Side-chain edits in an antibody Fv designed against a YtkA-like domain-containing protein from Acetobacter

Target sequence: MADFTFKRGTTFLITCIVQDRTGVPVDLGRVRVAADLRDAQNTLIAPLEASVVPDQPGTYTLAYPGDTSGWPLTVLRTDVQFTDLDGTIMQTQTITIAVVDRVTQ

Starting Fv, with heavy (HC) and light (LC) chains each numbered sequentially: VH: EVQLQESGPGLVKPSETLSLTCTVSGFSVSTATVSWVRQPPGKGLEWLGVMYLEGETSYNSVFKSRLTISKDNSKNQVSLKLSSVTAADTAVYYCARIDKGKSTIAYWGQGTLVTVSS VL: DIVLTQSPDSLAVSLGERATINCRASESLLYFDIEALHWFQQKPGQPPKLLIYRASNRASGIPDRFSGSGSRTDFTLTISSLQAEDVAVYYCHQRKSLIDTFGGGTKVEIK

All structures and binding effects are computed rather than measured, and may be mistaken.

The first variant combines LC Tyr31→Phe and Phe32→Val in CDR-L1. Tyr31 lies against target Val26 and Asp27, hydrogen-bonding to the latter's backbone, while Phe32 meets target Val18, Val26, Phe82 and Met90. The predicted result is a setback, and the starting design remains the reference. Both new residues reach only target Val26, suggesting that the lost hydroxyl, the lost bulk, or both matter.

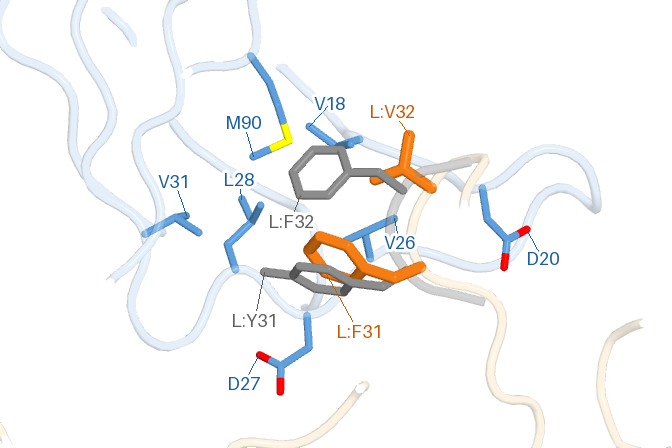
LC Tyr31→Phe and Phe32→Val near target Val26 and Asp27, with old side chains gray, new ones orange and target residues blue. Here and below, any dashes link polar atoms that lie close in one sampled model; the text goes by what most predictions agree on, which may be fewer bonds.

HC Tyr52→Met, which removes a CDR-H2 ring resting on target Leu85, is paired with LC Phe32→Val. Owing to these edits, the modelled complex weakens greatly. No reliable pose emerges, perhaps because two aromatic supports go at once.

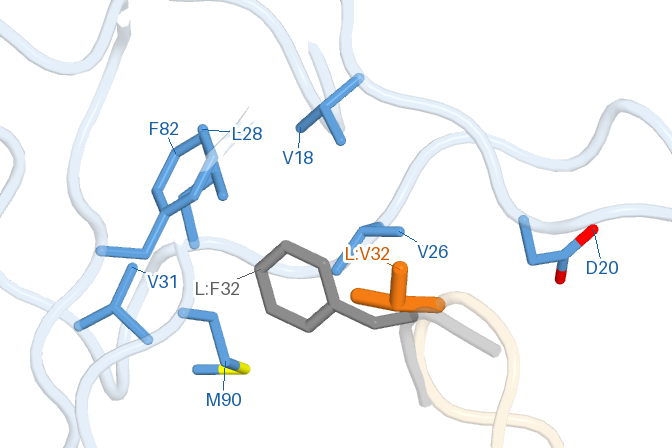
LC Phe32→Val, overlaid on the reference pose, near target Val18, Val26, Phe82 and Met90.

HC Thr33→Lys, Tyr52→Glu and Glu54→Trp replace, respectively, a hydrogen bond to target Asp86, the Leu85 contact and a salt bridge to target Arg32. The takeaway is that predicted binding deteriorates sharply. The binder's placement becomes uncertain, so the three losses cannot be weighed separately.

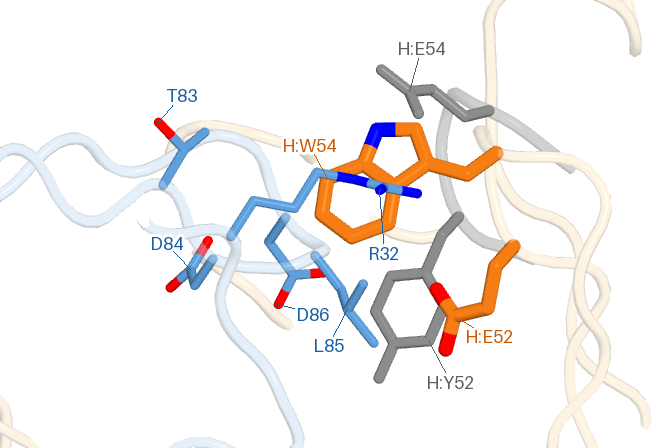
HC Tyr52→Glu and Glu54→Trp near target Arg32, Leu85 and Asp86.

HC Glu54→Asp shortens the partner of target Arg32, HC Lys100→His alters a CDR-H3 residue lying along target Asp86 to Thr88, and LC Leu98→Gln alters one against target Arg30. By the model's reckoning, this variant binds more weakly than the reference. His100 gains backbone hydrogen bonds and Gln98 keeps its contact, but Asp54 seems too short for the salt bridge, and LC Tyr31 loses target Asp27.

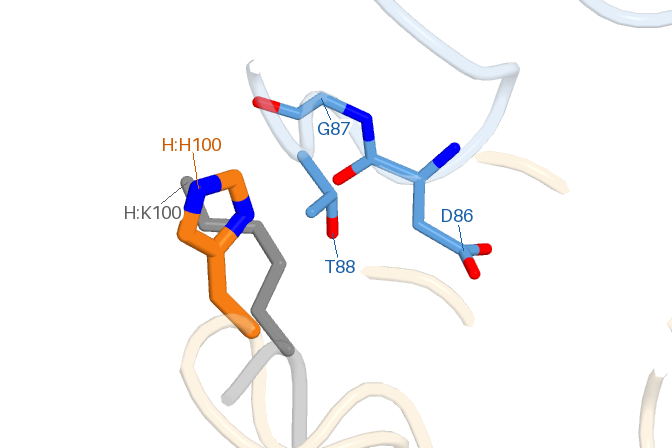
HC Lys100→His beside target Asp86, Gly87 and Thr88.

HC Lys100→Ala, LC Phe32→Leu and LC Leu98→Ser shrink residues touching the target's Asp86 loop, hydrophobic patch and Arg30, respectively. With these in place, predicted binding falls steeply. Ala100 makes only a backbone hydrogen bond to target Thr88, Leu32 reaches only target Val26 and Met90, and Ser98 grazes Arg30. The combined loss of packing is the likely cause.

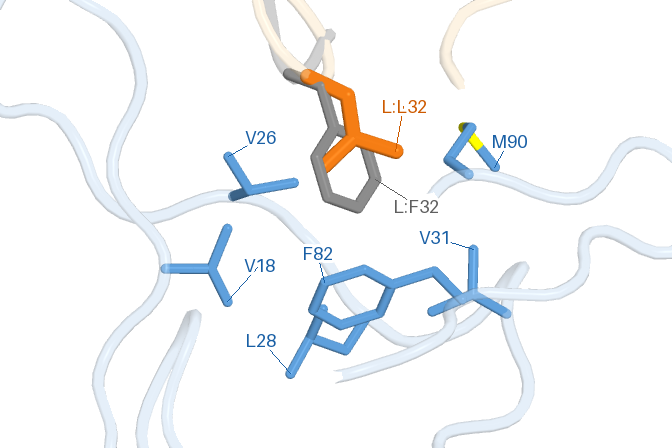
LC Phe32→Leu among target Val18, Val26, Phe82 and Met90.

HC Thr33→Ile and Leu53→Lys change two residues touching target Asp86, and LC Leu30→Val changes one against target Asp20 and Arg21. These edits leave the Fv a weaker predicted binder. Val30 adds target Thr22, but Ile33 cannot hydrogen-bond through its side chain, Lys53 disengages and the HC Glu54 salt bridge disappears. These losses apparently outweigh new hydrogen bonds elsewhere.

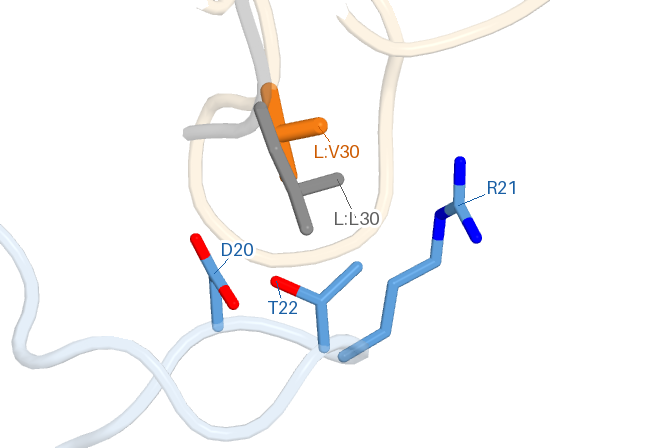
LC Leu30→Val beside target Asp20, Arg21 and Thr22.

HC Thr33→Leu removes the hydroxyl serving target Asp86, while LC Leu30→Ala and Glu35→Ala trim the residues that respectively touch and salt-bridge target Arg21. In summary, the prediction is a large setback. The model finds no dependable pose, plausibly because both chains lose contacts together.

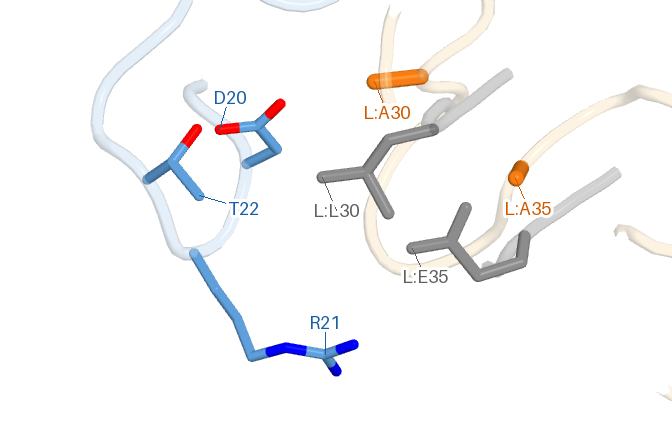
LC Leu30→Ala and Glu35→Ala near target Asp20, Arg21 and Thr22.

LC Phe32→Tyr adds a hydroxyl to the ring on the hydrophobic patch. The modelled complex stays about as strong, and the edit is not retained. Tyr32 keeps target Val18 and Val26 and exchanges Phe82 and Met90 for Gln19. Given the valine and leucine variants, a large ring may matter more than its exact partners.

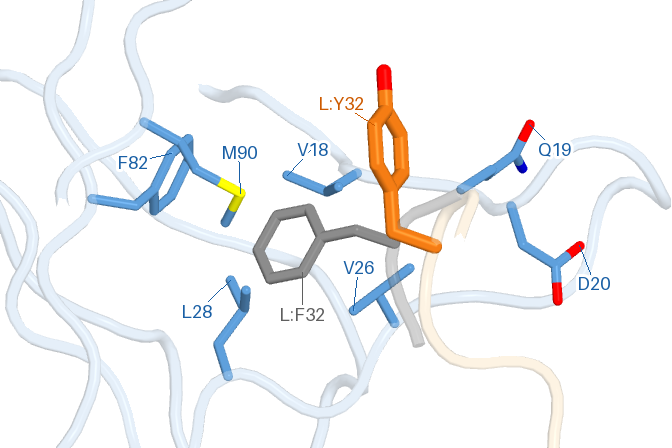
LC Phe32→Tyr among target Val18, Gln19, Val26, Phe82 and Met90.

HC Ser103→Arg lengthens a CDR-H3 residue with no lasting hold on the target. Here predicted binding improves, and this variant becomes the reference. Arg103 forms a salt bridge with target Asp84, probably because it has the reach and charge that serine lacks. LC Leu98 also meets Asp84, and HC Ser58 hydrogen-bonds to target Arg30.

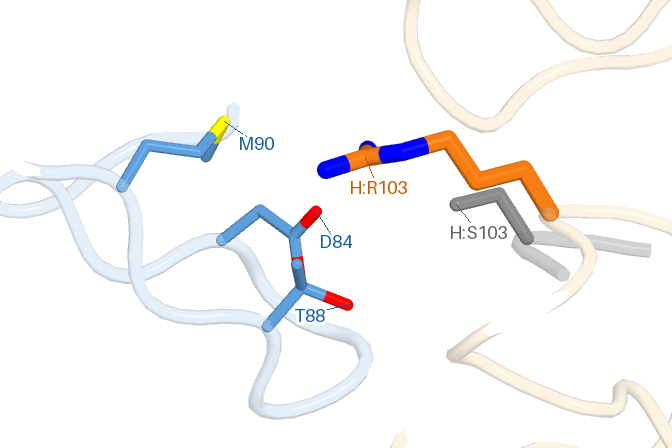
HC Ser103→Arg near target Asp84, Thr88 and Met90.

HC Val34→Ile and Ile105→Leu alter residues out of contact with the target, and HC Glu54→Leu removes the partner of target Arg32. The model rates this variant below the reference. None of the new residues engages the target, and LC Leu98 loses target Asp84 and Leu85. Either the missing salt bridge or shifted loops could be responsible.

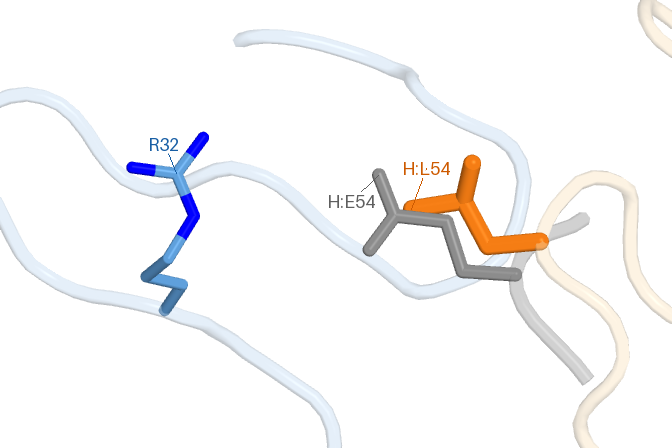
HC Glu54→Leu near target Arg32.

HC Thr33→Asn offers target Asp86 a different hydrogen-bond donor in CDR-H1. With it in place, predicted binding falls. The bond survives, but HC Leu53 leaves Asp86 and LC Tyr31 leaves target Val26, while contacts with target Arg30 rearrange. Threonine's compact shape may therefore count alongside its hydroxyl.

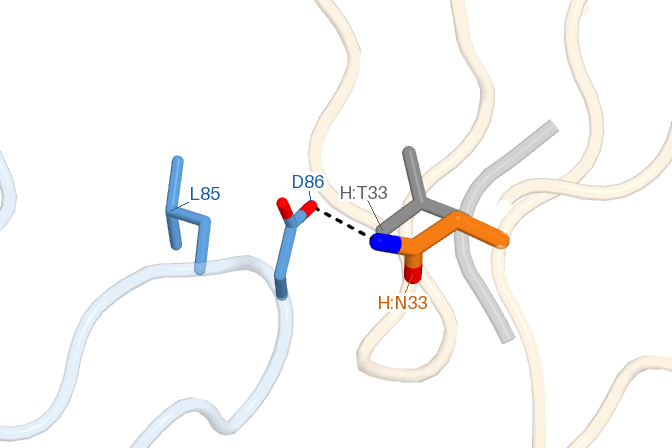
HC Thr33→Asn beside target Leu85 and Asp86.

HC Leu53→Tyr, Glu54→Tyr and Ser58→Glu change the CDR-H2 residues contacting target Asp86, Arg32 and Arg30, respectively. They leave the Fv a much weaker predicted binder. Both tyrosines touch the target's Leu85 to Gly87 loop and Glu58 salt-bridges Arg30, yet the hydrogen bonds from HC Thr33 and LC Tyr31 vanish. The added bulk may unseat the binder.

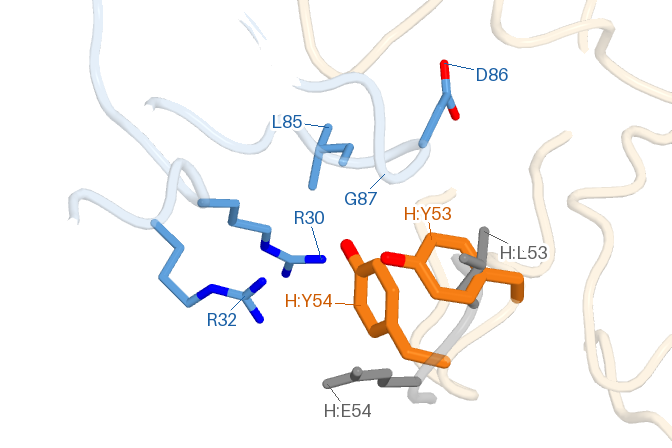
HC Leu53→Tyr and Glu54→Tyr near target Arg32, Leu85, Asp86 and Gly87.

HC Ser58→Gly deletes the side chain at a position hydrogen-bonded to target Arg30. The computed change is neutral, and the reference stands. Gly58 makes no lasting contact, so that bond probably contributes little.

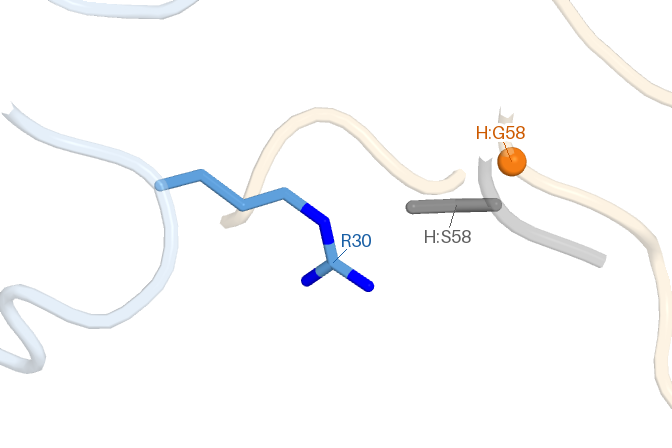
HC Ser58→Gly near target Arg30.

HC Tyr52→Pro replaces the ring against target Leu85. Owing to this edit alone, the modelled complex weakens greatly. Pro52 still touches Leu85, but HC Glu56 loses it, and the light chain loses hydrogen bonds to target Asp27 and Arg30. Proline may distort CDR-H2 as well as remove aromatic support.

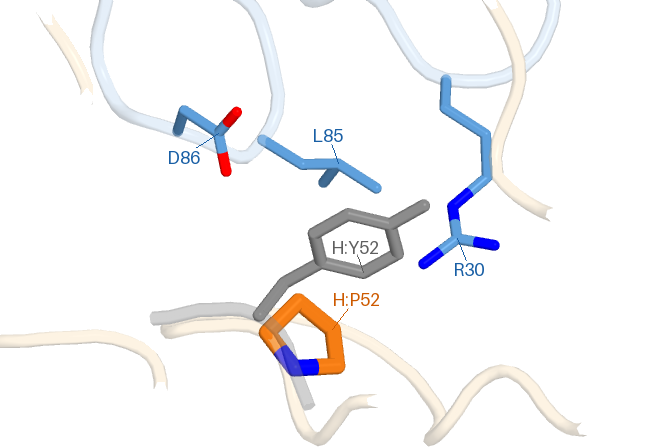
HC Tyr52→Pro near target Arg30, Leu85 and Asp86.

HC Leu53→Ile, LC Glu35→Trp and LC Ile99→Leu alter residues contacting target Asp86, Arg21 and Arg30, respectively. The takeaway is that predicted binding improves, and all three enter the reference. Ile53 keeps Asp86 and adds a main-chain hydrogen bond with target Leu85, Leu99 keeps Arg30, and Trp35 only brushes Arg21. HC Tyr52 gains Arg30 and LC Ser97 hydrogen-bonds to target Asp27. A closer overall fit seems to outweigh the lost LC Glu35 and HC Arg103 salt bridges, though no single edit can be credited.

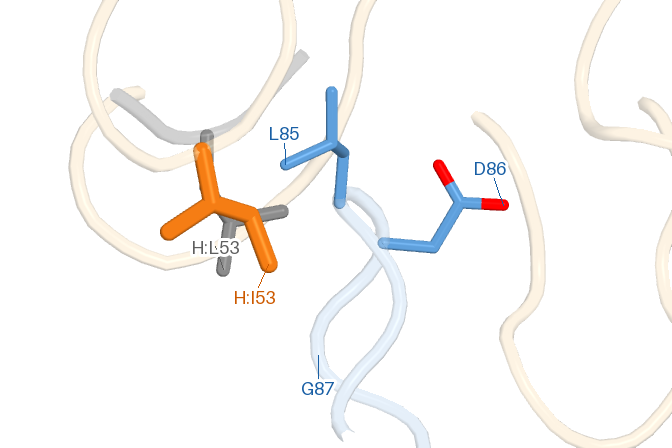
HC Leu53→Ile beside target Leu85, Asp86 and Gly87.

HC Ile53→Asn changes the residue against target Leu85 and Asp86, LC Arg95→Tyr removes a CDR-L3 salt bridge to Asp86, and LC Leu98→Asp replaces packing against target Arg30 and Asp84 to Asp86. By the model's reckoning, the variant is far weaker than the reference. Its pose is unresolved, but removing a positive charge and adding a negative one beside two aspartates is plausibly repulsive.

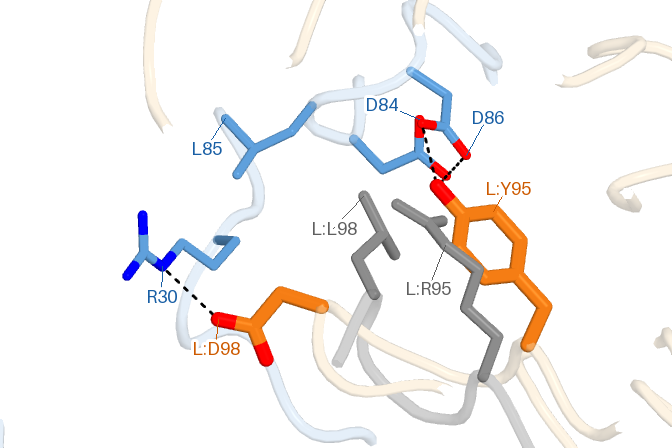
LC Arg95→Tyr and Leu98→Asp near target Arg30, Asp84, Leu85 and Asp86.

HC Glu54→Lys reverses the charge of a residue that now only skims target Arg32, and LC Ala36→Gln enlarges one without target contacts. With both in place, predicted binding rises, and the variant becomes the reference. Neither new residue holds the target, and LC Asp33 moves against the like-charged target Asp20, so the contacts do not explain the gain.

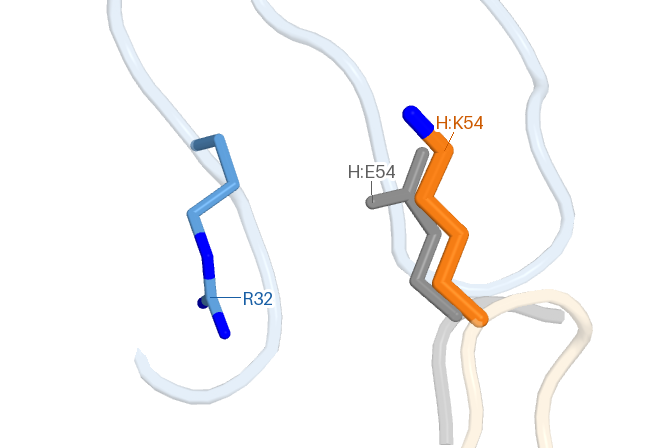
HC Glu54→Lys near target Arg32.

HC Ile98→Val shortens a residue in marginal contact with target Asp86. The edit leaves the Fv about as good a predicted binder and is not retained. Val98 is equally peripheral, which probably explains the indifference.

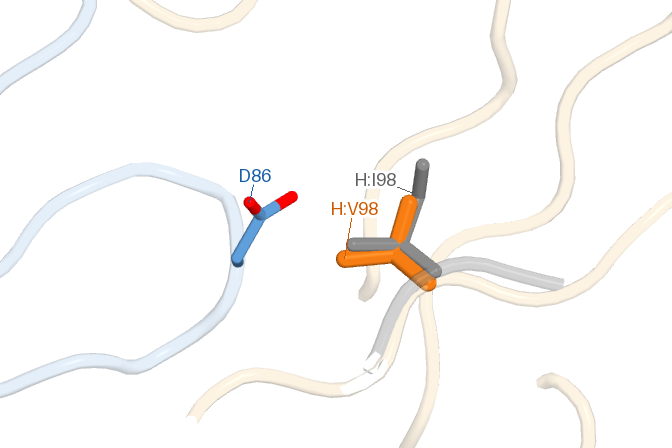
HC Ile98→Val near target Asp86.

The best design carries HC Leu53→Ile, Glu54→Lys and Ser103→Arg with LC Glu35→Trp, Ala36→Gln and Ile99→Leu. It is predicted to bind far better than the start, with a confidently modelled interface.

Final sequence: VH: EVQLQESGPGLVKPSETLSLTCTVSGFSVSTATVSWVRQPPGKGLEWLGVMYIKGETSYNSVFKSRLTISKDNSKNQVSLKLSSVTAADTAVYYCARIDKGKRTIAYWGQGTLVTVSS VL: DIVLTQSPDSLAVSLGERATINCRASESLLYFDIWQLHWFQQKPGQPPKLLIYRASNRASGIPDRFSGSGSRTDFTLTISSLQAEDVAVYYCHQRKSLLDTFGGGTKVEIK

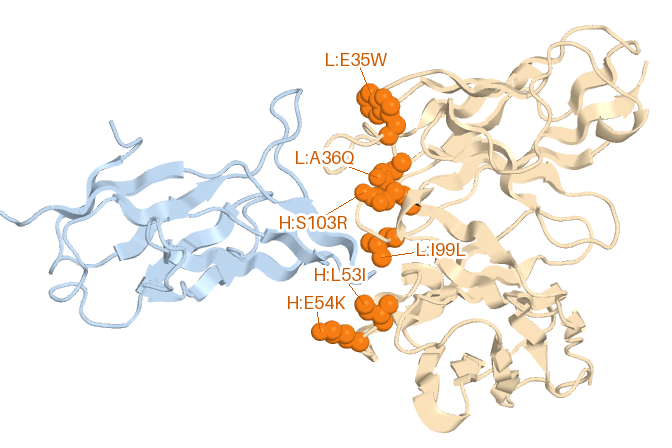
The final complex, with the target pale blue, the binder pale orange and side chains that differ from the start as orange spheres.

The predictions favor a binder that surrounds the target's Asp84 to Gly87 loop. That calls for a compact hydrogen-bond donor at HC Thr33, an aromatic ring at HC Tyr52, aliphatic side chains at HC Ile53 and LC Leu98, a long side chain at HC Lys100 and a positive charge at LC Arg95. Arginine at HC 103 helps when introduced, although its salt bridge does not persist. Around target Val26, the model prefers tyrosine at LC 31 and a large ring at LC 32. In the final complex, target Arg30 is met by HC Tyr52 and LC Ser97 and Leu99, while target Arg21 and Arg32 pair with LC Asp33 and HC Glu56, so the original glutamates at LC 35 and HC 54 appear replaceable in this setting.

The clearest changes to avoid are proline at HC 52 and asparagine at HC 33. Combined edits also argue against shrinking LC Phe32, crowding HC 53 and 54 with rings, and placing acidic residues against the target's aspartate-bearing loop.